Engineer: The nanobody covers a patch on a bacterial PaaI family thioesterase made up of a proline-rich loop near the N-terminus, a neighboring strand, and a helix with the loop that follows it.

The target sequence is: MDTSPAPPLLNPFADLIGLRFSECVQGESVCHLALTPALLNPYGVAHGAVLYALADTGMGKALVSLLDAGQRCATIEIKISYFRPMTAGEVRCEAKVVHKGGRVAFLEATLYQGQEAAGQATGTFAIFAARPGR

The starting nanobody is: QVQLQESGGGLVQPGGSLRLSCAASGLTIEKAEISWYRQAPGKERELVATTFDGGVTKQYADSVKGRFTISRDNAKNTVSLQMNSLKPEDTAVYYCNLATLQNGQIVEYWGQGTQVTVSS

This is the structural model for those sequences.
Amino acid sequence: MDTSPAPPLLNPFADLIGLRFSECVQGESVCHLALTPALLNPYGVAHGAVLYALADTGMGKALVSLLDAGQRCATIEIKISYFRPMTAGEVRCEAKVVHKGGRVAFLEATLYQGQEAAGQATGTFAIFAARPGR
Amino acid sequence: QVQLQESGGGLVQPGGSLRLSCAASGLTIEKAEISWYRQAPGKERELVATTFDGGVTKQYADSVKGRFTISRDNAKNTVSLQMNSLKPEDTAVYYCNLATLQNGQIVEYWGQGTQVTVSS
């Protein structure tokens, strides 16, 4: 029995950094990450690339929740702004689809620690059909 | 070592229901992406439903939305597909697929399949 040319939606990078989801329905997602020392920059604050990964992955999954099985999405661009440093504890990212066309979608994400917003992103994503599975 | 065992297939009348089950052994399913595929005679195998992110995220083929529900029980290491309002076009062999990461690479496992037949 041959495998499909369309790969599974597993994300090794998310697993590596400890990124996990608590919600993903109807164009919205919530993901979380605990800041470990390995995820800090040399100044002892959350690495911007890690926070970007939360926003990128969160937005992509929010979009996936609106796609049919076998559809995929890919990031075209993300703009992210960091409002305040984070040094420890859990970061939460809330993402939502703002507008979805047939081939392109627009998304927003906000990064939180507790009740405080710590960053915000907007993103544009491509939508395409993965090749049929077998 | 890793094995997937499907069960719950059978013959059912249109409008009826079946519940497929897939029991995994040799690994835990919590971090796995688990899917149901189906293949009708003479057709290519198609993805029916997927569950991932420990059960938080689910996707369905358009043809089964609202009628089929995928669920998992991480404690029992099983995945189920509840199939309601069955139609003759749902007739197929249904396969459980499990994908996981091993050393950064995707490794897939397949069950042997279970026949679902919907006939008037």
């Amino acid at each position: 029995m041959d495998t499909s040319p369309a790969p599974p939606l597993l994300n090794p990078f998310a697993d590596l950094i400890g990124l996990r989801f608590s919600e993903c329905v109807q164009g919205e997602s919530v993901c979380h990450l605990a800041l470990t020392p390995a995820l800090l920059n040399p100044y002892g604050v959350a690495h911007g690339a890690v926070l970007y990964a939360l926003a990128d992955t969160g937005m992509g999954k929010a979009l996936v929740s609106l796609l049919d099985a076998g559809q995929r999405c890919a990031t075209i661009e993300i703009k992210i702004s960091y409002f305040r440093p984070m040094t420890a504890g859990e970061v939460r990212c809330e993402a939502k689809v703002v507008h979805k066309g047939g081939r392109v979608a627009f998304l927003e994400a906000t990064l939180y620690q507790g009740q405080e917003a710590a960053g915000q992103a907007t993103g544009t994503f491509a939508i395409f059909a993965a090749r049929p599975g077998r | 070592q890793v094995q997937l065992q499907e069960s719950g297939g059978g013959l059912v009348q249109p409008g009826g229901s079946l519940r497929l089950s897939c029991a995994a052994s040799g690994l835990t399913i919590e971090k796995a992406e688990i899917s149901w595929y189906r293949q009708a005679p003479g057709k290519e195998r198609e993805l029916v439903a997927t569950t991932f992110d420990g059960g938080v995220t689910k996707q369905y083929a358009d043809s089964v939305k609202g009628r089929f529900t995928i669920s998992r029980d991480n404690a029992k290491n099983t995945v189920s597909l509840q199939m309601n309002s069955l139609k003759p076009e749902d007739t197929a062999v249904y396969y459980c697929n499990l994908a996981t990461l091993q050393n950064g690479q995707i490794v897939e496992y397949w069950g042997q399949g279970t026949q679902v037949t919907v006939s008037s």

Analyst: Residues are numbered sequentially along each chain, not by an antibody scheme. Every structure and every effect of a substitution here is a computed prediction, not a measurement. Each design is compared with the template, meaning the best design so far.

Engineer: Gly104, in the binder's CDR3, has no steady contact with the target. Is Gly104→Tyr predicted to bind more strongly than the template?

Analyst: No, about equally, so the template stays. The tyrosine reaches the target's Leu16, and the binder's Leu101 picks up target Asp15, but these added contacts bring no evident benefit.

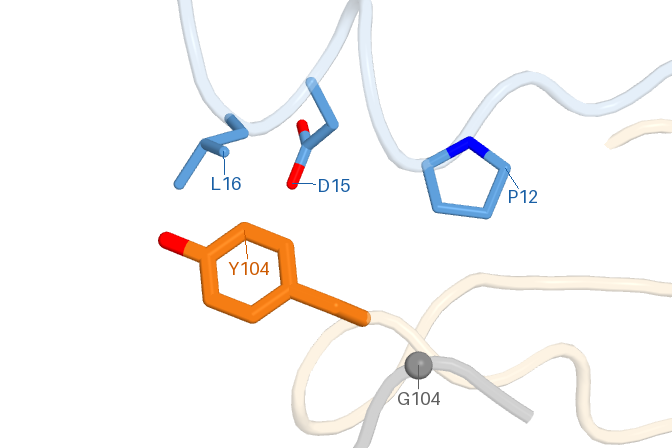
Gly104→Tyr is shown near target Pro12, Asp15 and Leu16, with the old side chain gray, the new one orange and target residues blue. The close-ups each come from a single predicted structure, whose polar contacts are dashed; the discussion ignores those that don't recur across predictions.

Engineer: Also in CDR3, Ala99 rests on target Pro8, and Leu101 on target Leu10 and Pro12. How does predicted affinity change with Ala99→Thr and Leu101→Thr together?

Analyst: It falls, and no reliable binding arrangement emerges. Putting hydroxyl groups against that nonpolar stretch may be unfavorable, though neither substitution can be blamed individually.

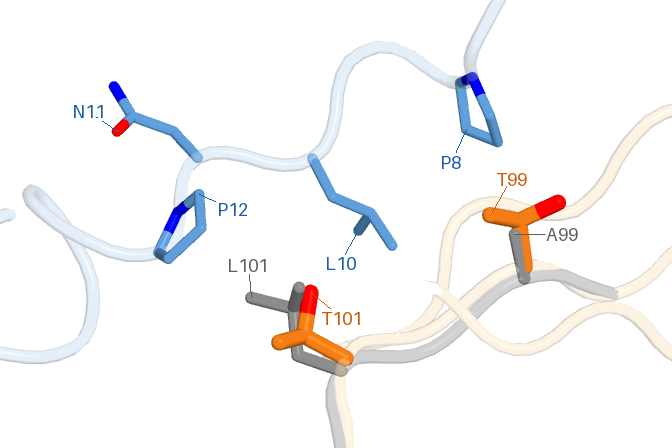
Ala99→Thr and Leu101→Thr appear with target Pro8, Leu10, Asn11 and Pro12.

Engineer: CDR3's Ile106 lies against target Pro8 and Leu10. Would Ile106→Leu be expected to mature affinity?

Analyst: No, predicted affinity erodes, and the binder's placement becomes uncertain. Leucine is just as large and hydrophobic but branches farther from the backbone, so shape probably matters here.

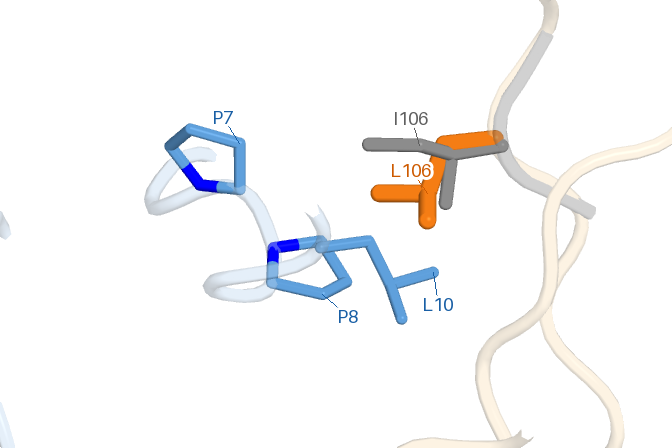
Ile106→Leu appears with target Pro7, Pro8 and Leu10.

Engineer: Thr100, in the same loop, only grazes target Leu10. Is Thr100→Gly a stronger binder in the prediction?

Analyst: No, far weaker, with no dependable docking. So light a contact hardly explains that. Glycine may loosen the loop that presents the binder's Ala99 and Leu101.

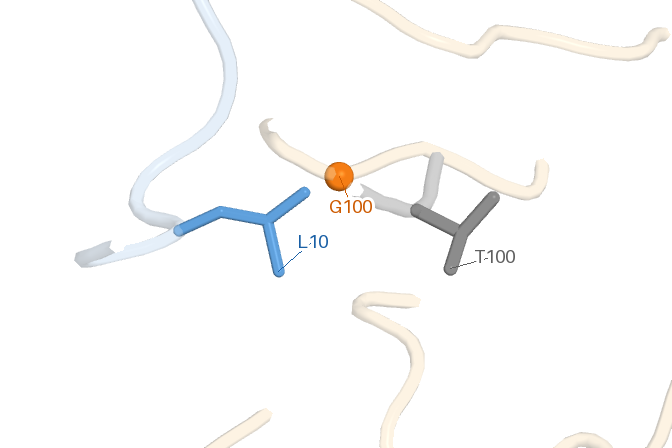
Thr100→Gly is shown beside target Leu10.

Engineer: In CDR2, Asp53 touches target Phe21 and forms a salt bridge with target Lys61. What does Asp53→Thr do to predicted affinity?

Analyst: It drops sharply, and the complex is no longer well defined. Threonine has no negative charge to offer the lysine, which is a likely cause.

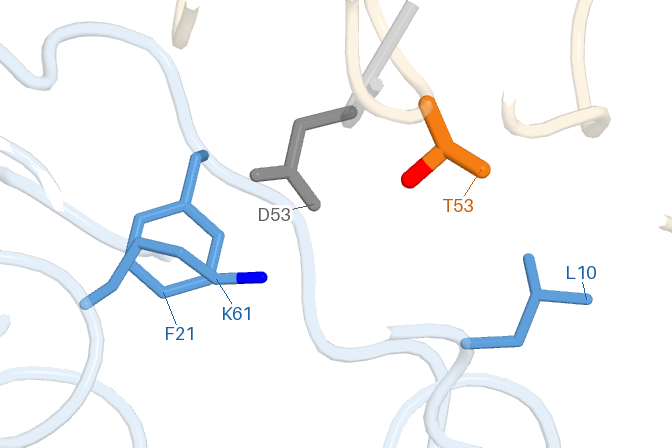
Asp53→Thr appears with target Leu10, Phe21 and Lys61.

Engineer: CDR1's Glu33 lies along target Pro8, Leu9 and Leu10, hydrogen bonding to the backbone of both leucines. Would Glu33→Lys count as affinity-maturing in the model?

Analyst: No, it severely erodes predicted affinity, leaving no credible pose. A carboxylate can accept hydrogen bonds from backbone amides and lysine's side chain cannot. Its positive charge might also be unwelcome near target Arg72.

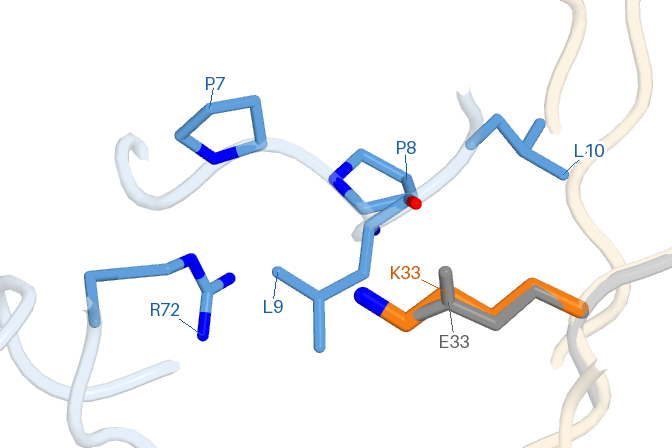
Glu33→Lys is shown with target Pro7 through Leu10 and Arg72.

Engineer: Gln59 in CDR2 contacts target Val64 and Ala69 and hydrogen bonds to the backbone of target Val64 and Asp68. Should we expect Gln59→Tyr to bind more strongly?

Analyst: No, much more weakly, and its position on the target is unresolved. Glutamine's slim amide both donates and accepts hydrogen bonds at the end of this helix, and a bulky ring probably cannot reproduce that geometry.

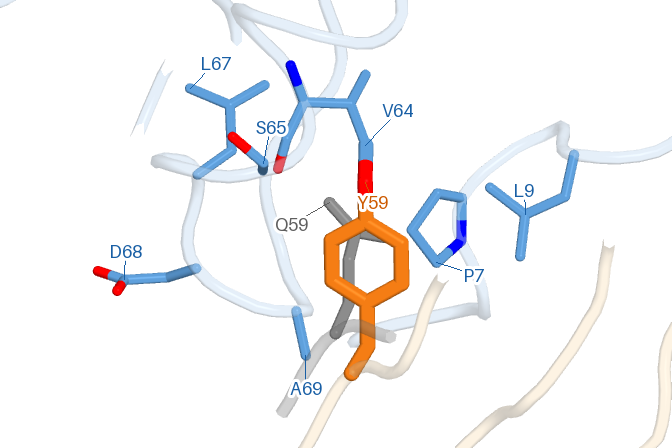
Gln59→Tyr appears with target residues including Val64, Asp68 and Ala69.

Engineer: Nearby, the binder's Thr57 sits against target Cys24 and Lys61. Which way does predicted affinity move with Thr57→Lys?

Analyst: Steeply down, without a trustworthy pose. A long, positive side chain plausibly crowds this spot and repels the target's lysine.

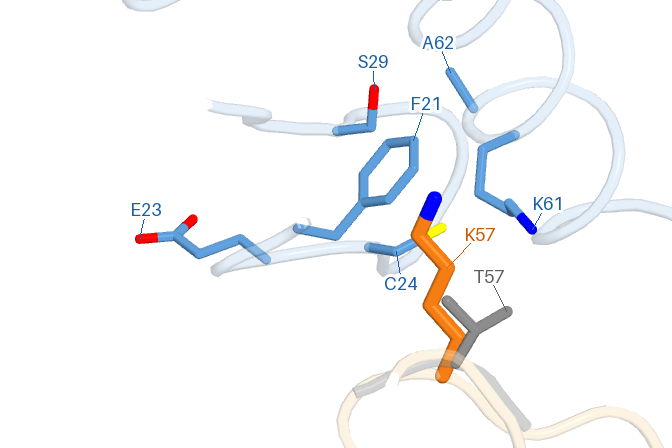
Thr57→Lys appears with target residues including Phe21, Cys24 and Lys61.

Engineer: Lys31 in CDR1 brushes target Leu10 and Asp15. Is Lys31→Val predicted to mature affinity?

Analyst: No, computed affinity erodes badly, and the docking is unreliable. The faint contacts don't account for so large a loss, although valine does give up any attraction to the aspartate.

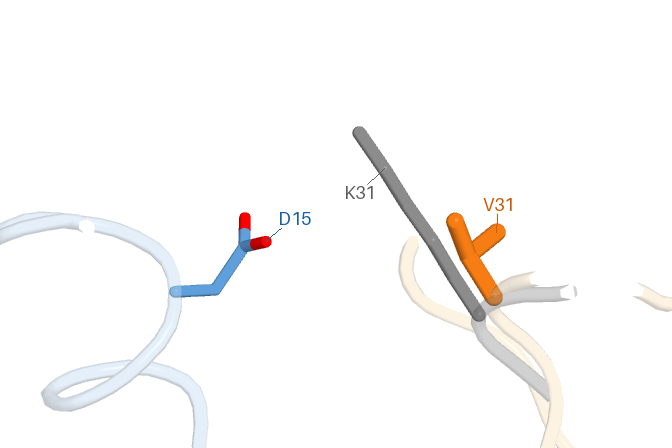
Lys31→Val is shown beside target Asp15.

Engineer: Back at the binder's Thr57, against target Cys24 and Lys61, is Thr57→Gly modelled as stronger than the template?

Analyst: No, far weaker, with no settled placement. Glycine brings neither bulk nor charge, so repulsion cannot explain both results at this position. The site seems to need a compact side chain that fills the space.

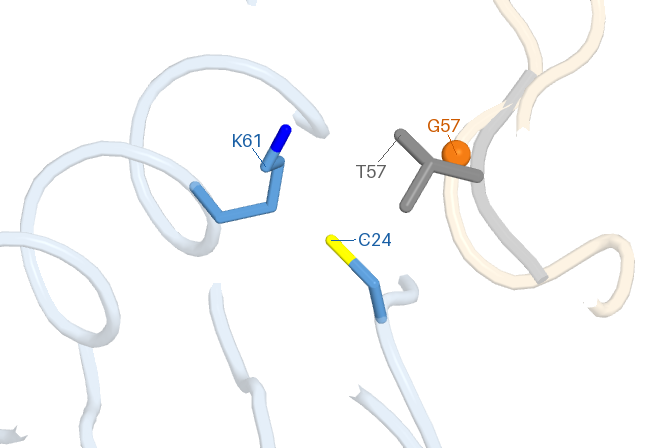
Thr57→Gly appears with target Cys24 and Lys61.

Engineer: The binder's Asp53 meets target Phe21 and Lys61, while its Ile106 meets target Pro8 and Leu10. Describe the predicted effect of Asp53→Pro with Ile106→Leu.

Analyst: Predicted affinity falls a long way, and no clear complex forms. Ile106→Leu alone costs less, which suggests that proline adds to the damage. Like threonine, it removes the charge, and it also constrains the backbone.

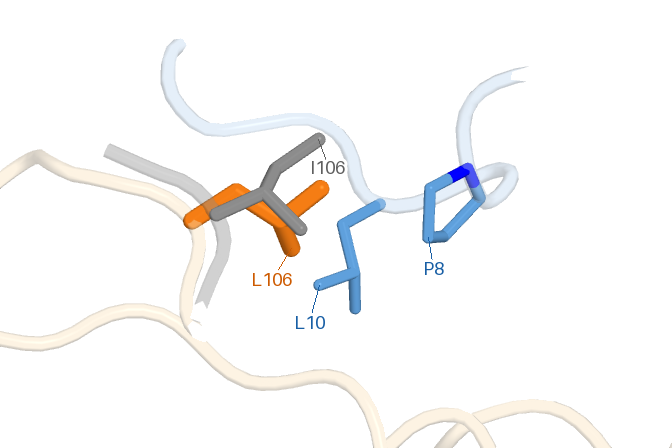
Ile106→Leu, one of the paired substitutions, appears with target Pro8 and Leu10.

Engineer: The binder's Glu33 bonds to the backbone of target Leu9 and Leu10, and its Gln59 to that of target Val64 and Asp68. Would Glu33→Tyr plus Gln59→Met be expected to mature affinity?

Analyst: No, the prediction shows heavy erosion and no convincing pose. Both replace a polar group suited to backbone hydrogen bonding with something more hydrophobic, but their separate costs are unknown.

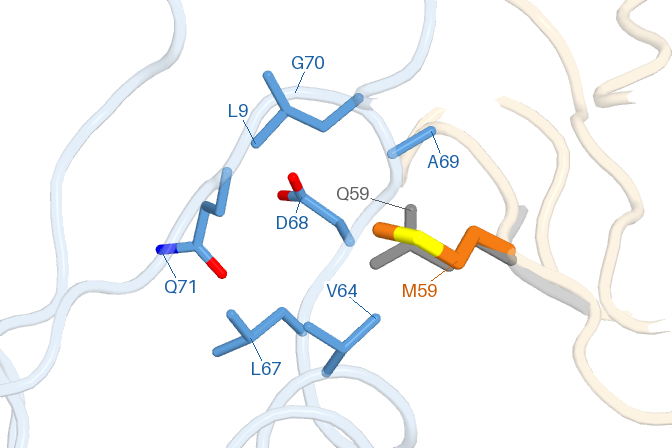
Gln59→Met, one of the paired substitutions, appears with target residues including Val64, Asp68 and Ala69.

Engineer: CDR3's Leu101 covers target Leu10 and Pro12. Is Leu101→Gln the stronger predicted binder?

Analyst: No, it is weaker, and its placement is doubtful. This isolates position 101 and agrees with the earlier threonine design: a polar side chain seems a poor partner for leucine and proline.

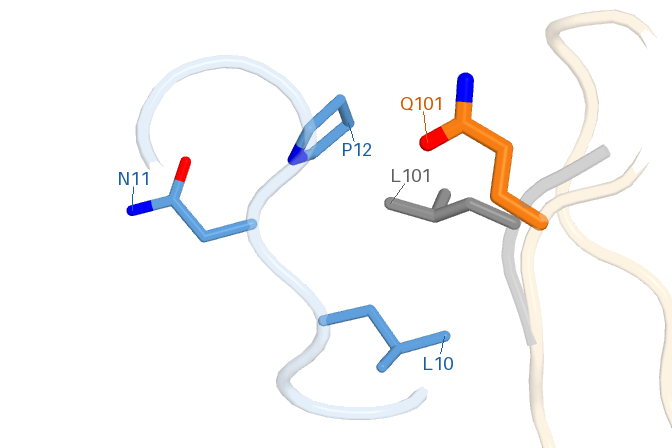
Leu101→Gln appears with target Leu10, Asn11 and Pro12.

Engineer: Gly54 in CDR2 makes no consistent contact with the target. How does predicted affinity respond to Gly54→Asp?

Analyst: It rises greatly, and this design becomes the template. Asp54 lies against target Phe21 and forms a salt bridge with target Lys61, and the pose shifts. The binder's Glu33 gains a salt bridge with target Arg72, which its Phe52 now touches too, and its Asp53 moves from target Phe21 to Leu10. Binder Glu33 also loses its packing against target Leu9, and binder Val56 leaves target Ser22. The gain probably reflects both the new charge pair and the reseating.

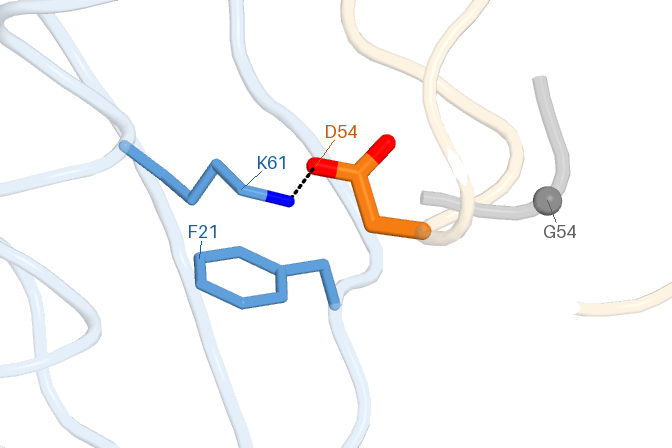
Gly54→Asp appears with target Phe21 and Lys61.

Engineer: In this template, binder Asp54 engages target Phe21 and Lys61, and binder Ala99 just skims target Leu10. Are Asp54→Glu and Ala99→Pro together affinity-maturing in the prediction?

Analyst: No, they erode it greatly, and no firm pose remains. The longer acid could misplace its charge, or proline could distort CDR3. This design cannot separate the two.

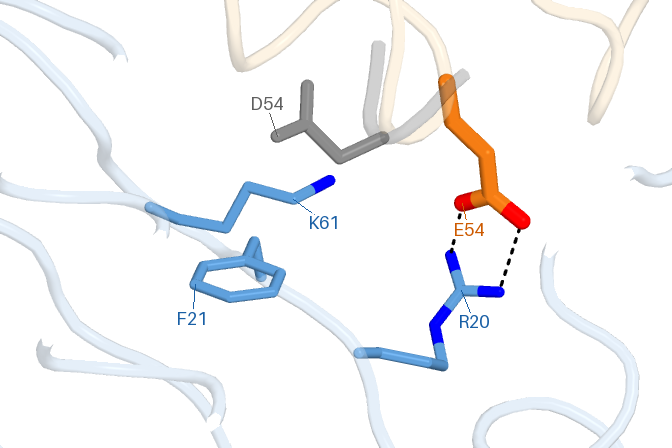
Asp54→Glu, one of the paired substitutions, appears with target Arg20, Phe21 and Lys61.

Engineer: Neither Ala32 in CDR1 nor Val107 in CDR3 keeps a steady contact with the target. Is a design with Ala32→Ser and Val107→Lys predicted to be stronger than the template?

Analyst: Yes, stronger, and both substitutions join Asp54 in the new template. Ser32 only brushes target Leu10, Lys107 has no steady partner, and the binder's Gln59 adds packing against target Asp68. These contacts explain little. The effect may be indirect, through loop conformation, and neither substitution can claim it alone.

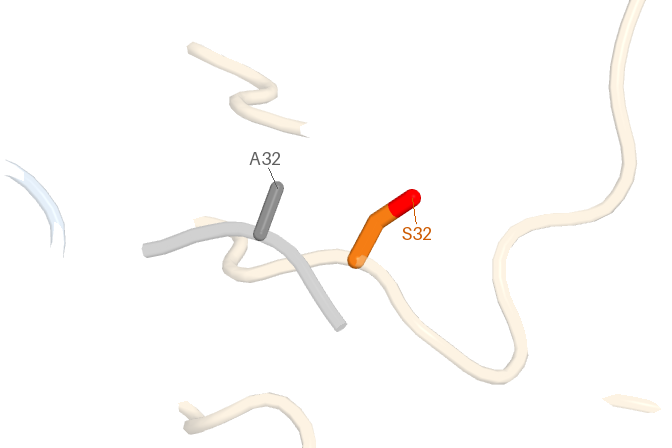
Ala32→Ser, one of the paired substitutions, is shown with no target residue close enough to draw.

Engineer: Binder Asp54 still touches target Phe21 and pairs with target Lys61. What happens to predicted affinity with Asp54→Glu alone?

Analyst: It falls steeply, so the template keeps aspartate. Glu54 pairs with target Arg20 instead, giving up Phe21 and Lys61. The binder's Glu33 regains contacts with target Leu9 and Leu10 but loses its salt bridge to Arg72, and the binder's Lys31 loses one to target Asp15. The charge is unchanged, so the extra methylene probably carries it too far for this arrangement.

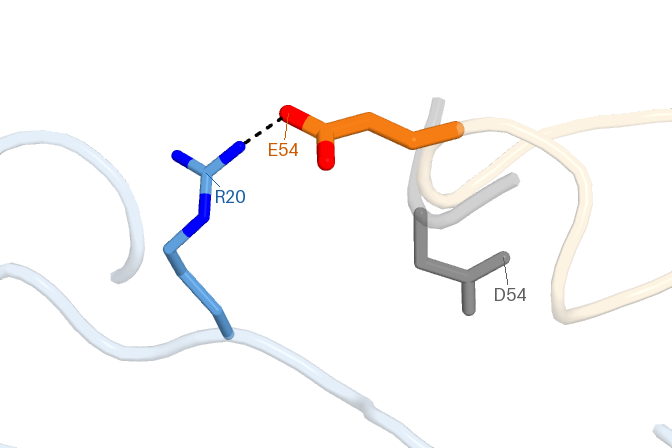
Asp54→Glu is shown beside target Arg20.

Engineer: Which design is best overall?

Analyst: The one carrying Ala32→Ser, Gly54→Asp and Val107→Lys. It is predicted to bind far better than the start, although its modelled interface is only moderately certain.

Its sequence is: QVQLQESGGGLVQPGGSLRLSCAASGLTIEKSEISWYRQAPGKERELVATTFDDGVTKQYADSVKGRFTISRDNAKNTVSLQMNSLKPEDTAVYYCNLATLQNGQIKEYWGQGTQVTVSS

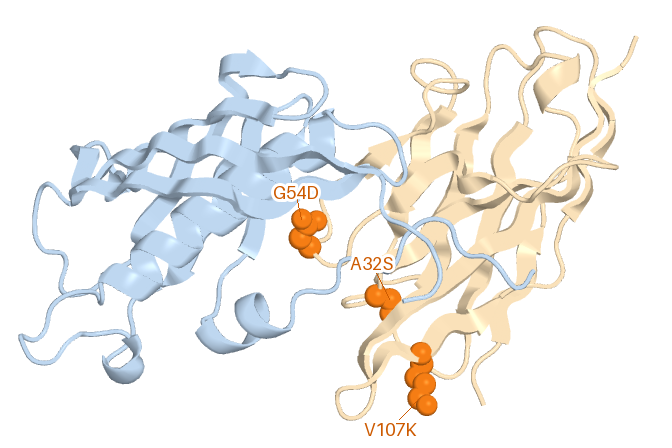
The whole final complex is shown with the target pale blue, the binder pale orange and side chains that differ from the start as orange spheres.

Engineer: What does this target want from a binder?

Analyst: The predictions favor well-placed charges: binder Asp54 against target Lys61, binder Glu33 against target Arg72 and the Leu9 backbone, and binder Lys31 against target Asp15. They also favor keeping binder Asp53, which ends up hydrogen bonded to the backbone of target Asn11, though it is only varied before the pose shifts.

At the end of the target's helix, they favor glutamine at binder position 59, whose amide suits the backbone of Val64, Asp68, Gly70 and Gln71. Compact Thr57 fits against target Cys24, Lys61 and Ser65. Over the target's Pro8, Leu10 and Pro12, they favor the nonpolar Ala99, Leu101 and Ile106, with Thr100 retained in the loop. Binder Ser32 and Lys107 are supported only as a pair.

They disfavor lengthening the acid at binder position 54, lysine at 33 or 57, glycine at 57 or 100, a ring at 59 and a polar side chain at 101. Even swaps as conservative as aspartate to glutamate or isoleucine to leucine lower predicted affinity, so reach and shape appear to matter alongside charge and hydrophobicity.